Q: The target is Immunity protein 40 domain-containing protein, from Bacillaceae, or possibly one domain of it.

Target sequence: MTIEENLYEKYSKITHVSAGELYFDKNIAVDFIEQCTELGIAIIGVEFFYIKKNGIIPVIPPNGIDTSDILEENVDWKEVLKKCNSFAHSVILKEFSNNSDQYCIFITFDKAEWKKK

Starting minibinder: MDDKILRLKVRKLLEEVVMEGGGDLTVDEMEEAFRQRQDGFTPEEKERVDANMEDIRAQLVLMKASL

A model of the two together, with the target as the first chain:
Amino acid sequence: MTIEENLYEKYSKITHVSAGELYFDKNIAVDFIEQCTELGIAIIGVEFFYIKKNGIIPVIPPNGIDTSDILEENVDWKEVLKKCNSFAHSVILKEFSNNSDQYCIFITFDKAEWKKK
Amino acid sequence: MDDKILRLKVRKLLEEVVMEGGGDLTVDEMEEAFRQRQDGFTPEEKERVDANMEDIRAQLVLMKASL
């Protein structure tokens, strides 16, 4: 099992899991970003939802992010990690301070996938 | 092709279709708009999108309902 797979397995026990996706509340989301940074895993996307009794509803207008373009910059992995995860962290803090009842999912990218270039 | 990158490309296109169509388009019209705007997708990406269109349409339904 990869480092990334182990990370998701760990968090699946403390998040809302639906259709193979992990939905993070504010506190768990911040912890997850810190763990990704420690383990060298980049966050390249964040998407926000409401969890209702009748389903999981995407937030509209969209307030998520996509930083996958940073993967194409002429910089090393340490810089990719710093840029992606610090931006994800700032977005998480901003959005949850305004919308404490939302949940998010993460799209992650590890160094092993990047080396394939 | 990287599944994570395709997922983000699909999300961006869905968001564009929903926000541009707003309350004026039906889900069927939005799905057709989504299909017509795949010029930026490779043939392999189009095949994978086609294989997942049921899930993509379900996302359109939820996103439109949230307008």

A: Every structure and binding outcome here comes from computation, not measurement.

Q: What do R7A and S66N do to the binder?

A: The variant ranks far lower and has no reliable bound pose. In the starting design, Arg7 in helix 1 forms a salt bridge with target Glu21 and lies against Ile107. Binder Ser66 in helix 3 touches target Ile60 and hydrogen-bonds to the Pro58 backbone. Alanine cannot make a salt bridge, a plausible cost, though either edit could be responsible. Both are dropped.

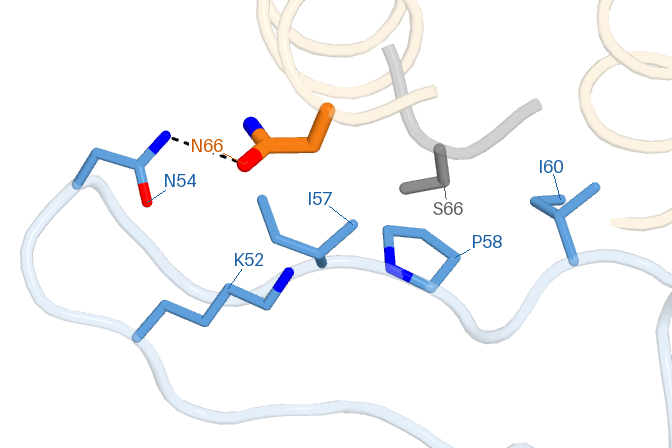
S66N near target Ile57, Pro58 and Ile60, with the old side chain gray, the new one orange and target residues blue. Here and below, any dashes link polar atoms that lie close in one sampled model; the description keeps to bonds found in a majority of the models.

Q: And M1N with S66A?

A: This pair is predicted to bind better and becomes the best design so far. Met1 has no stable contact, whereas Asn1 meets target Phe109 and Glu113, hydrogen-bonding to the latter through its backbone. Binder Ala66 gives up serine's hydrogen bond but stays against target Ile60, a nonpolar neighbor that may suit a methyl group. Binder Asp2 and Lys4 lose contact with target Phe109.

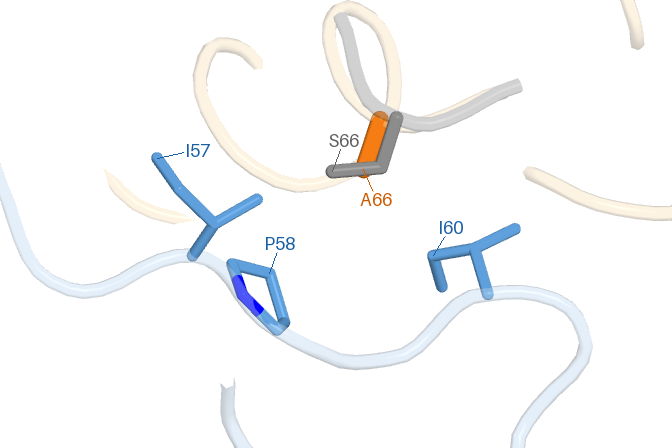
S66A beside target Ile57, Pro58 and Ile60.

Q: How do R7W and L8R fare?

A: They rank far worse, with no dependable placement of the binder. Tryptophan removes the charge that pairs with target Glu21. Leu8, in helix 1, sits against target Ile44, Ile107 and Asp66, so arginine probably brings a charge into a largely nonpolar site. Neither edit is kept.

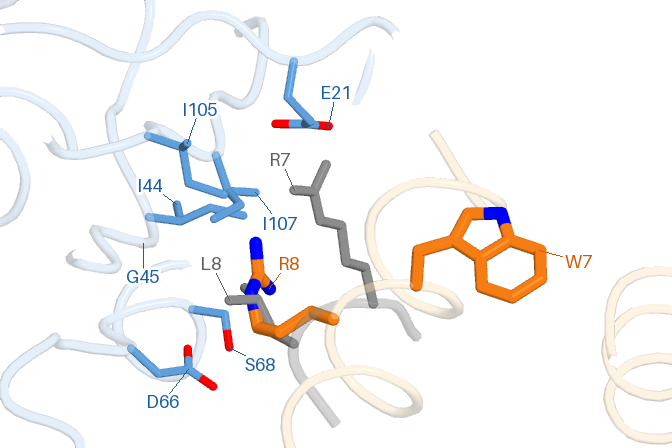
R7W and L8R with target Glu21, Ile44, Asp66 and Ile107.

Q: What about E15W and M19L, further along helix 1?

A: They are predicted to diminish binding sharply and are discarded. Glu15 touches target Pro62, and Trp15 also reaches Pro58 and Ile60. Leu19 keeps Pro62 but loses methionine's contact with Pro61. Although binder Ala66 gains target Pro58, binder Leu62 and Met63 lose it, and Met63 also leaves Ile60. Tryptophan may be crowding out helix 3.

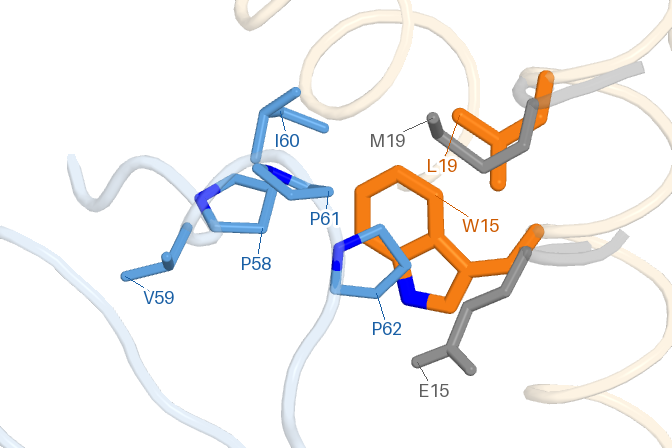
E15W and M19L along target Pro58, Ile60, Pro61 and Pro62.

Q: What happens with N1M and T26S?

A: The variant ranks about the same, so the best design so far stands. Restoring Met1 removes the contacts with target Phe109 and Glu113, while binder loop position 26 stays off the interface with either residue. This suggests that S66A matters more than M1N to the earlier gain, unless T26S hides a loss.

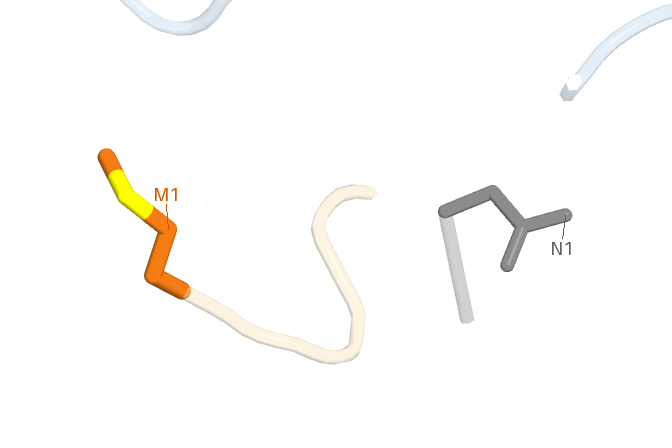
N1M, with the old binder overlaid on the new pose and no target residue close enough to draw.

Q: And L62K with A66P, both in helix 3?

A: These rank far lower and are set aside. Binder residue 62 trades target Pro58 for Ala19, and binder residue 66 trades Ile60 for Asn54 and Gly55. Binder Arg11 loses its salt bridge to target Glu47, and Asn1 no longer rests against Glu113. The binder appears to shift, perhaps because proline disrupts the helix or lysine suits the nonpolar Pro58 site poorly.

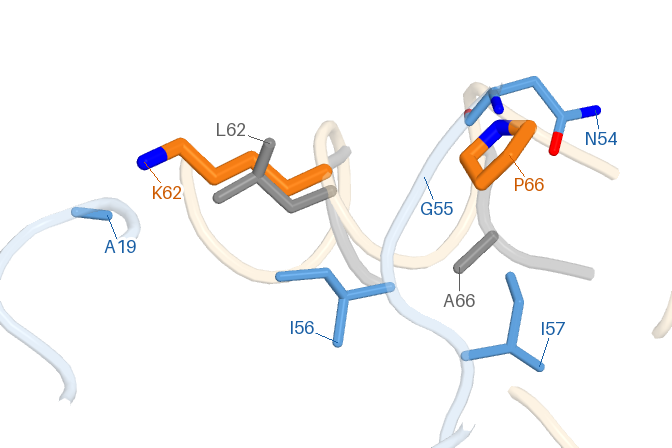
L62K and A66P near target Ala19, Asn54 and Gly55, with the old binder overlaid on the new pose.

Q: How does L8F do alongside R11D?

A: Predicted binding is far worse, and the pose is too uncertain to read. Aspartate replaces the salt-bridge partner of target Glu47 with a like charge, which probably repels it. Phenylalanine may also fit poorly in leucine's place by target Ile44 and Ile107. Neither carries forward.

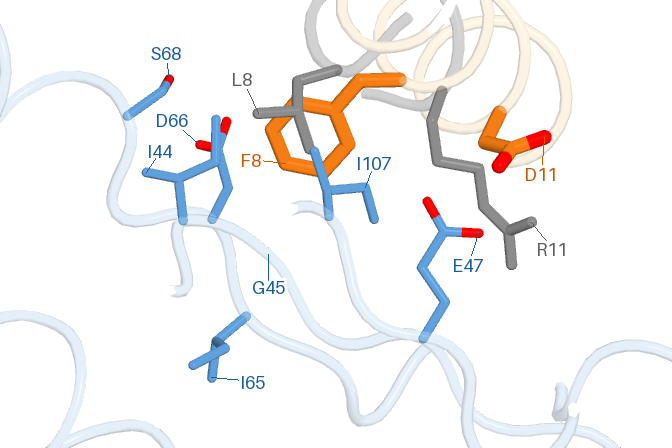
L8F and R11D with target Ile44, Glu47, Asp66 and Ile107.

Q: What comes of N1W with E15W?

A: The pair ranks lower and is dropped. Trp1 lacks asparagine's contacts with target Phe109 and Glu113. Trp15 spreads over target Pro58, Ile60 and Pro62 and hydrogen-bonds to Glu47. Binder Arg11 gains hydrogen bonds to the backbone of target Val46 and Ile65, and Met19 reaches Ile60. Yet binder Leu62 and Met63 lose the same contacts as before, supporting the idea that Trp15 competes with helix 3.

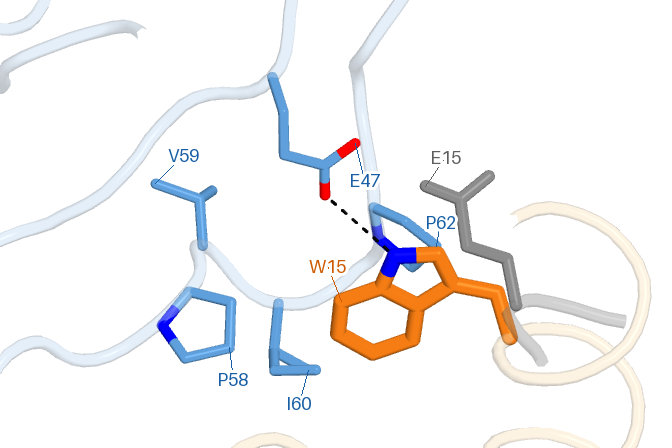
E15W among target Glu47, Pro58, Ile60 and Pro62.

Q: What about R11L and L62V?

A: The variant is predicted to bind worse, so both edits go. Leu11 only grazes target Glu47, and the salt bridge disappears, leaving binder Glu15 near that like charge. Arginine may therefore both attract Glu47 and offset the repulsion. Binder Val62 still touches target Pro58, and Lys4 regains Phe109, but Met63 loses Ile60.

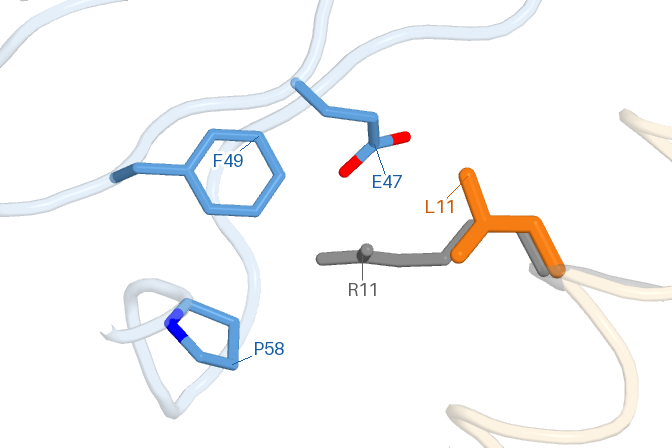
R11L near target Glu47, Phe49 and Pro58.

Q: And R11I with A66V?

A: This variant ranks worse and is not kept. Ile11 touches target Glu47 but cannot pair with its charge, and binder Glu15 again lies close to it. Binder Val66 adds target Ile57 to its Ile60 contact, while Lys4 gains Phe109 and Asn1 loses it. The missing salt bridge, shared with the previous variant, is a likely cause.

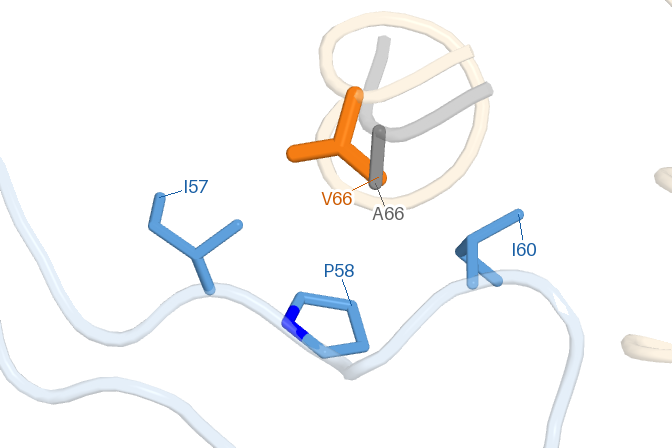
A66V beside target Ile57, Pro58 and Ile60.

Q: What do L14Q and G40D do?

A: They are predicted to boost binding, and the variant becomes the best design so far. Neither position 14 in helix 1 nor loop position 40 holds a lasting target contact, before or after. Binder Lys4 regains target Phe109, but it also does so in lower-ranking variants, so the contacts do not explain the gain.

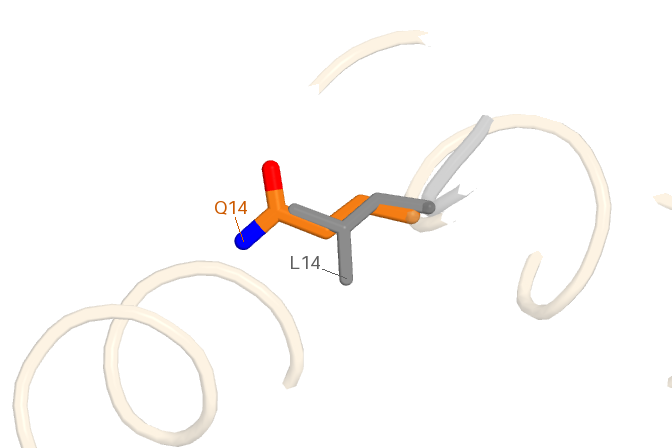
L14Q, with no target residue near enough to draw.

Q: How about N1Y and E15R?

A: Together they rank far lower and are discarded. Tyr1 keeps target Phe109 but loses Glu113. Arg15 retains target Pro62 and adds a hydrogen bond to the Val59 backbone, while binder Ile5 loses Phe109. Since position 1 tolerates methionine, suspicion leans toward E15R, although tyrosine may behave differently.

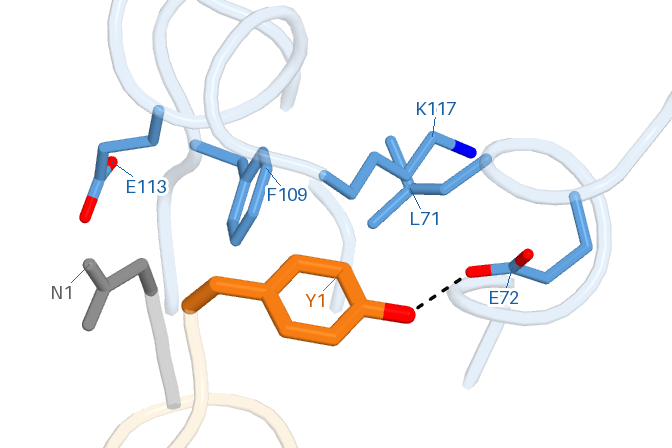
N1Y near target Leu71, Phe109 and Glu113.

Q: And E15M with M19L?

A: The result ranks far worse, and neither edit stays. Met15 adds target Ile60 to the Pro62 contact, Leu19 again loses Pro61, and binder Ile5 loses target Phe109. Both variants containing M19L fall steeply, hinting that methionine's reach across the two prolines matters, but both also replace Glu15.

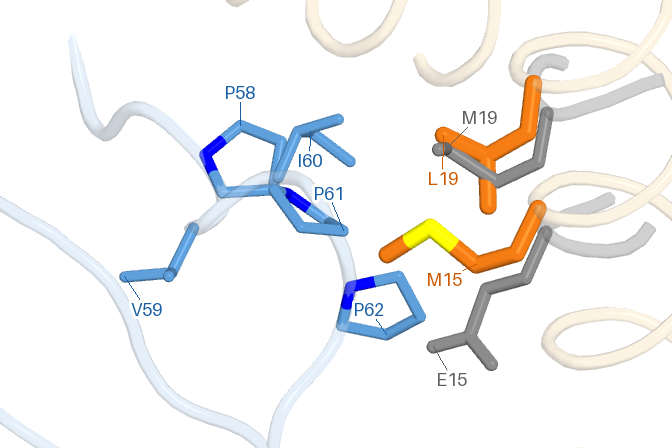
E15M and M19L along target Ile60, Pro61 and Pro62.

Q: What is the effect of K4R and L62M?

A: They are predicted to diminish binding and are dropped. Lys4, in helix 1, forms salt bridges with target Glu4 and Glu113. Arg4 keeps the Glu4 bridge, the Ile107 contact and a hydrogen bond to the Thr108 backbone, but loses Glu113, Phe109 and the close fit against Thr108. Binder Met62 still meets target Pro58, so the likelier problem is arginine's broader tip.

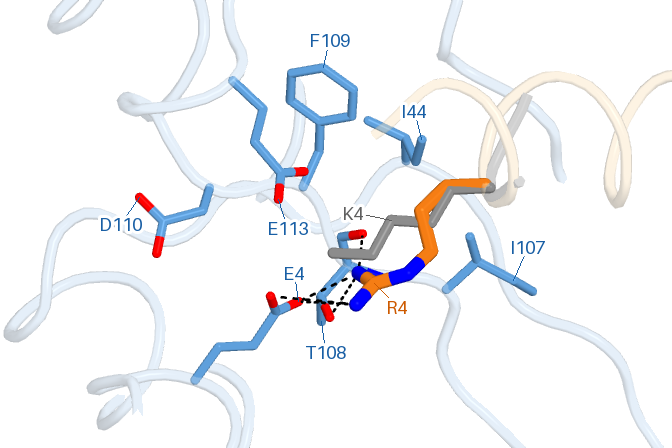
K4R among target Glu4, Ile107, Thr108, Phe109 and Glu113.

Q: What about E15K with A66M?

A: The variant ranks far lower and is left behind. Lys15 keeps target Pro62 and gains a salt bridge to Glu47, while binder Met66 extends from target Ile60 to Tyr50 and Ile57. At the other end, binder Lys4 and Ile5 both lose target Phe109. The new contacts may come at the cost of how helix 1 sits.

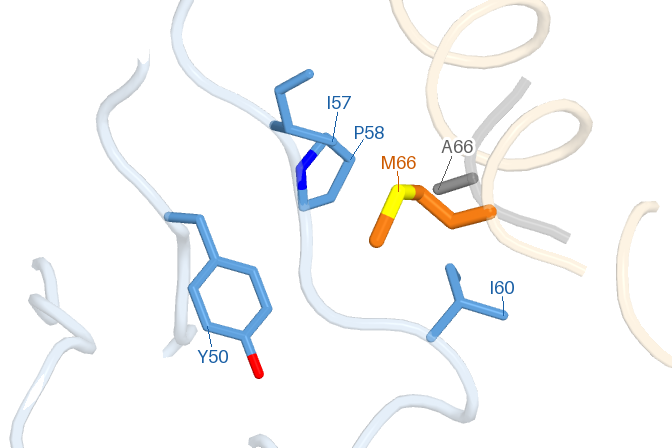
A66M with target Tyr50, Ile57 and Ile60.

Q: And L8F with A66L?

A: This pair is predicted to bind far worse, with no trustworthy pose, and is not kept. Both edits add bulk, at position 8 by target Ile44 and Ile107 and at position 66 by target Ile60. L8F now gives this result with different partners, suggesting that its ring fits poorly, though Leu66 may contribute.

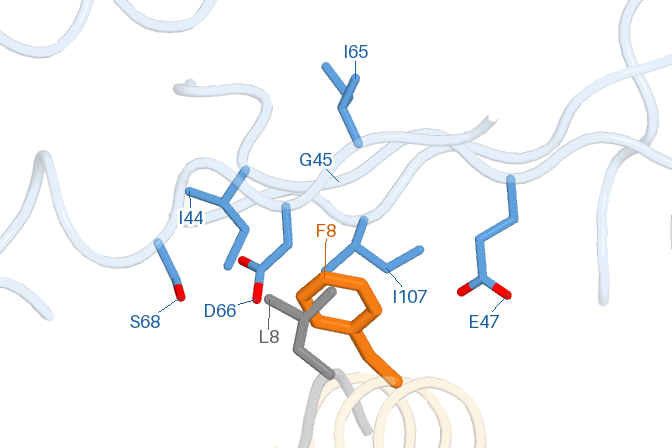
L8F near target Ile44, Asp66 and Ile107.

Q: How do I5L and Q59H fare?

A: They rank higher, making this the best design so far. Leu5 keeps isoleucine's contact with target Phe109, and leucine generally suits a helix better. In helix 3, Gln59 only brushes target Pro58, whereas His59 rests against it, plausibly because a flat ring fits well on proline. Either edit could supply the gain.

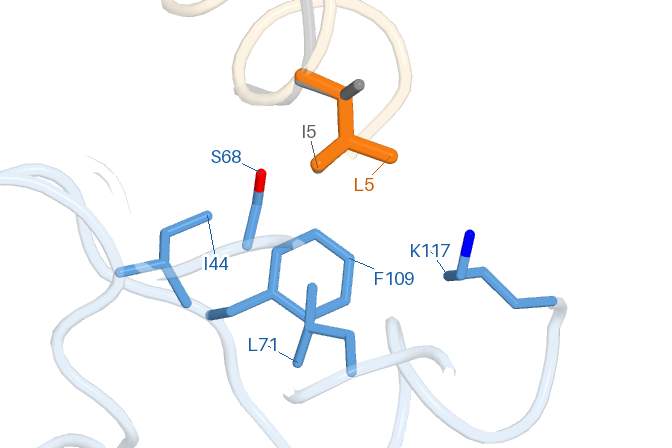
I5L near target Ile44, Leu71 and Phe109.

Q: What about L8A and R11K?

A: The variant ranks far worse and lacks a credible pose, so both edits are dropped. Alanine probably leaves a gap by target Ile44 and Ile107. Lysine keeps the positive charge but may not reach target Glu47 as arginine does. Their effects cannot be separated.

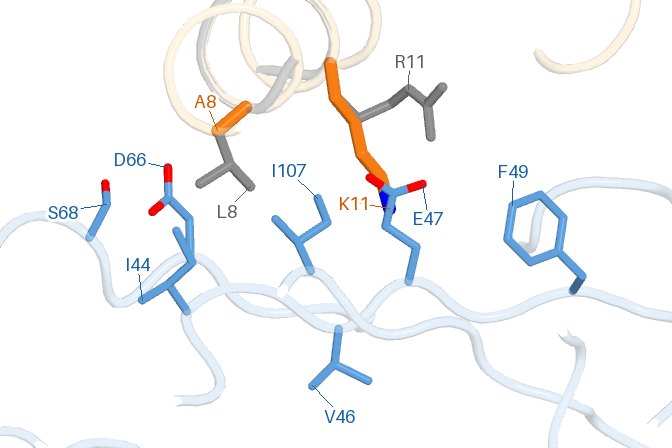
L8A and R11K near target Ile44, Glu47 and Ile107, with the variant overlaid on the earlier design's pose.

Q: Which design is best overall?

A: The one carrying M1N, I5L, L14Q, G40D, Q59H and S66A. It ranks far higher than the start, and its interface is confidently predicted.

Final sequence: NDDKLLRLKVRKLQEEVVMEGGGDLTVDEMEEAFRQRQDDFTPEEKERVDANMEDIRAHLVLMKAAL

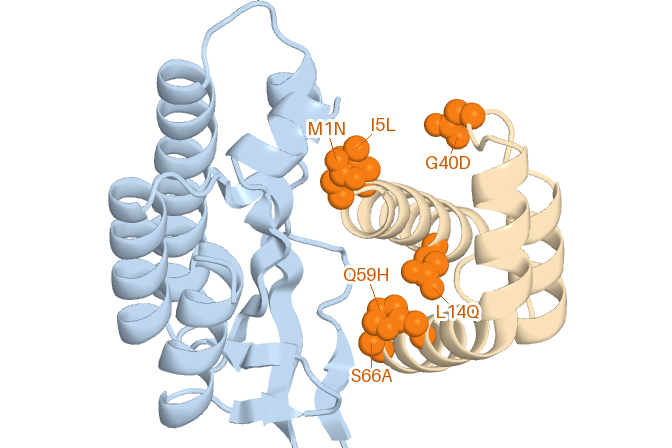
The final complex, with the target pale blue, the binder pale orange and side chains that differ from the start as orange spheres.

Q: What does this target want from a binder?

A: The predictions favor a helix 1 with positive charges around a medium-sized nonpolar residue. Binder Lys4 pairs with target Glu4 and Glu113, Arg7 with Glu21, and Arg11 with Glu47. Binder Leu8 sits by target Ile44 and Ile107, and Leu5 meets Phe109. Position 1 seems less demanding.

The target's stretch from Pro58 to Pro62 appears to want mostly nonpolar or ring-shaped partners: binder Met19, His59, Leu62, Met63, Leu67 and a small Ala66. Binder Glu15 is also worth keeping, since every variant replacing it ranks lower despite added contacts there.

Because the edits come in pairs, individual causes remain inferences. Still, the predictions argue against removing helix 1's positive charges or swapping lysine and arginine there, changing the size or polarity of Leu8, shortening Met19, and putting proline or bulky residues at binder position 66.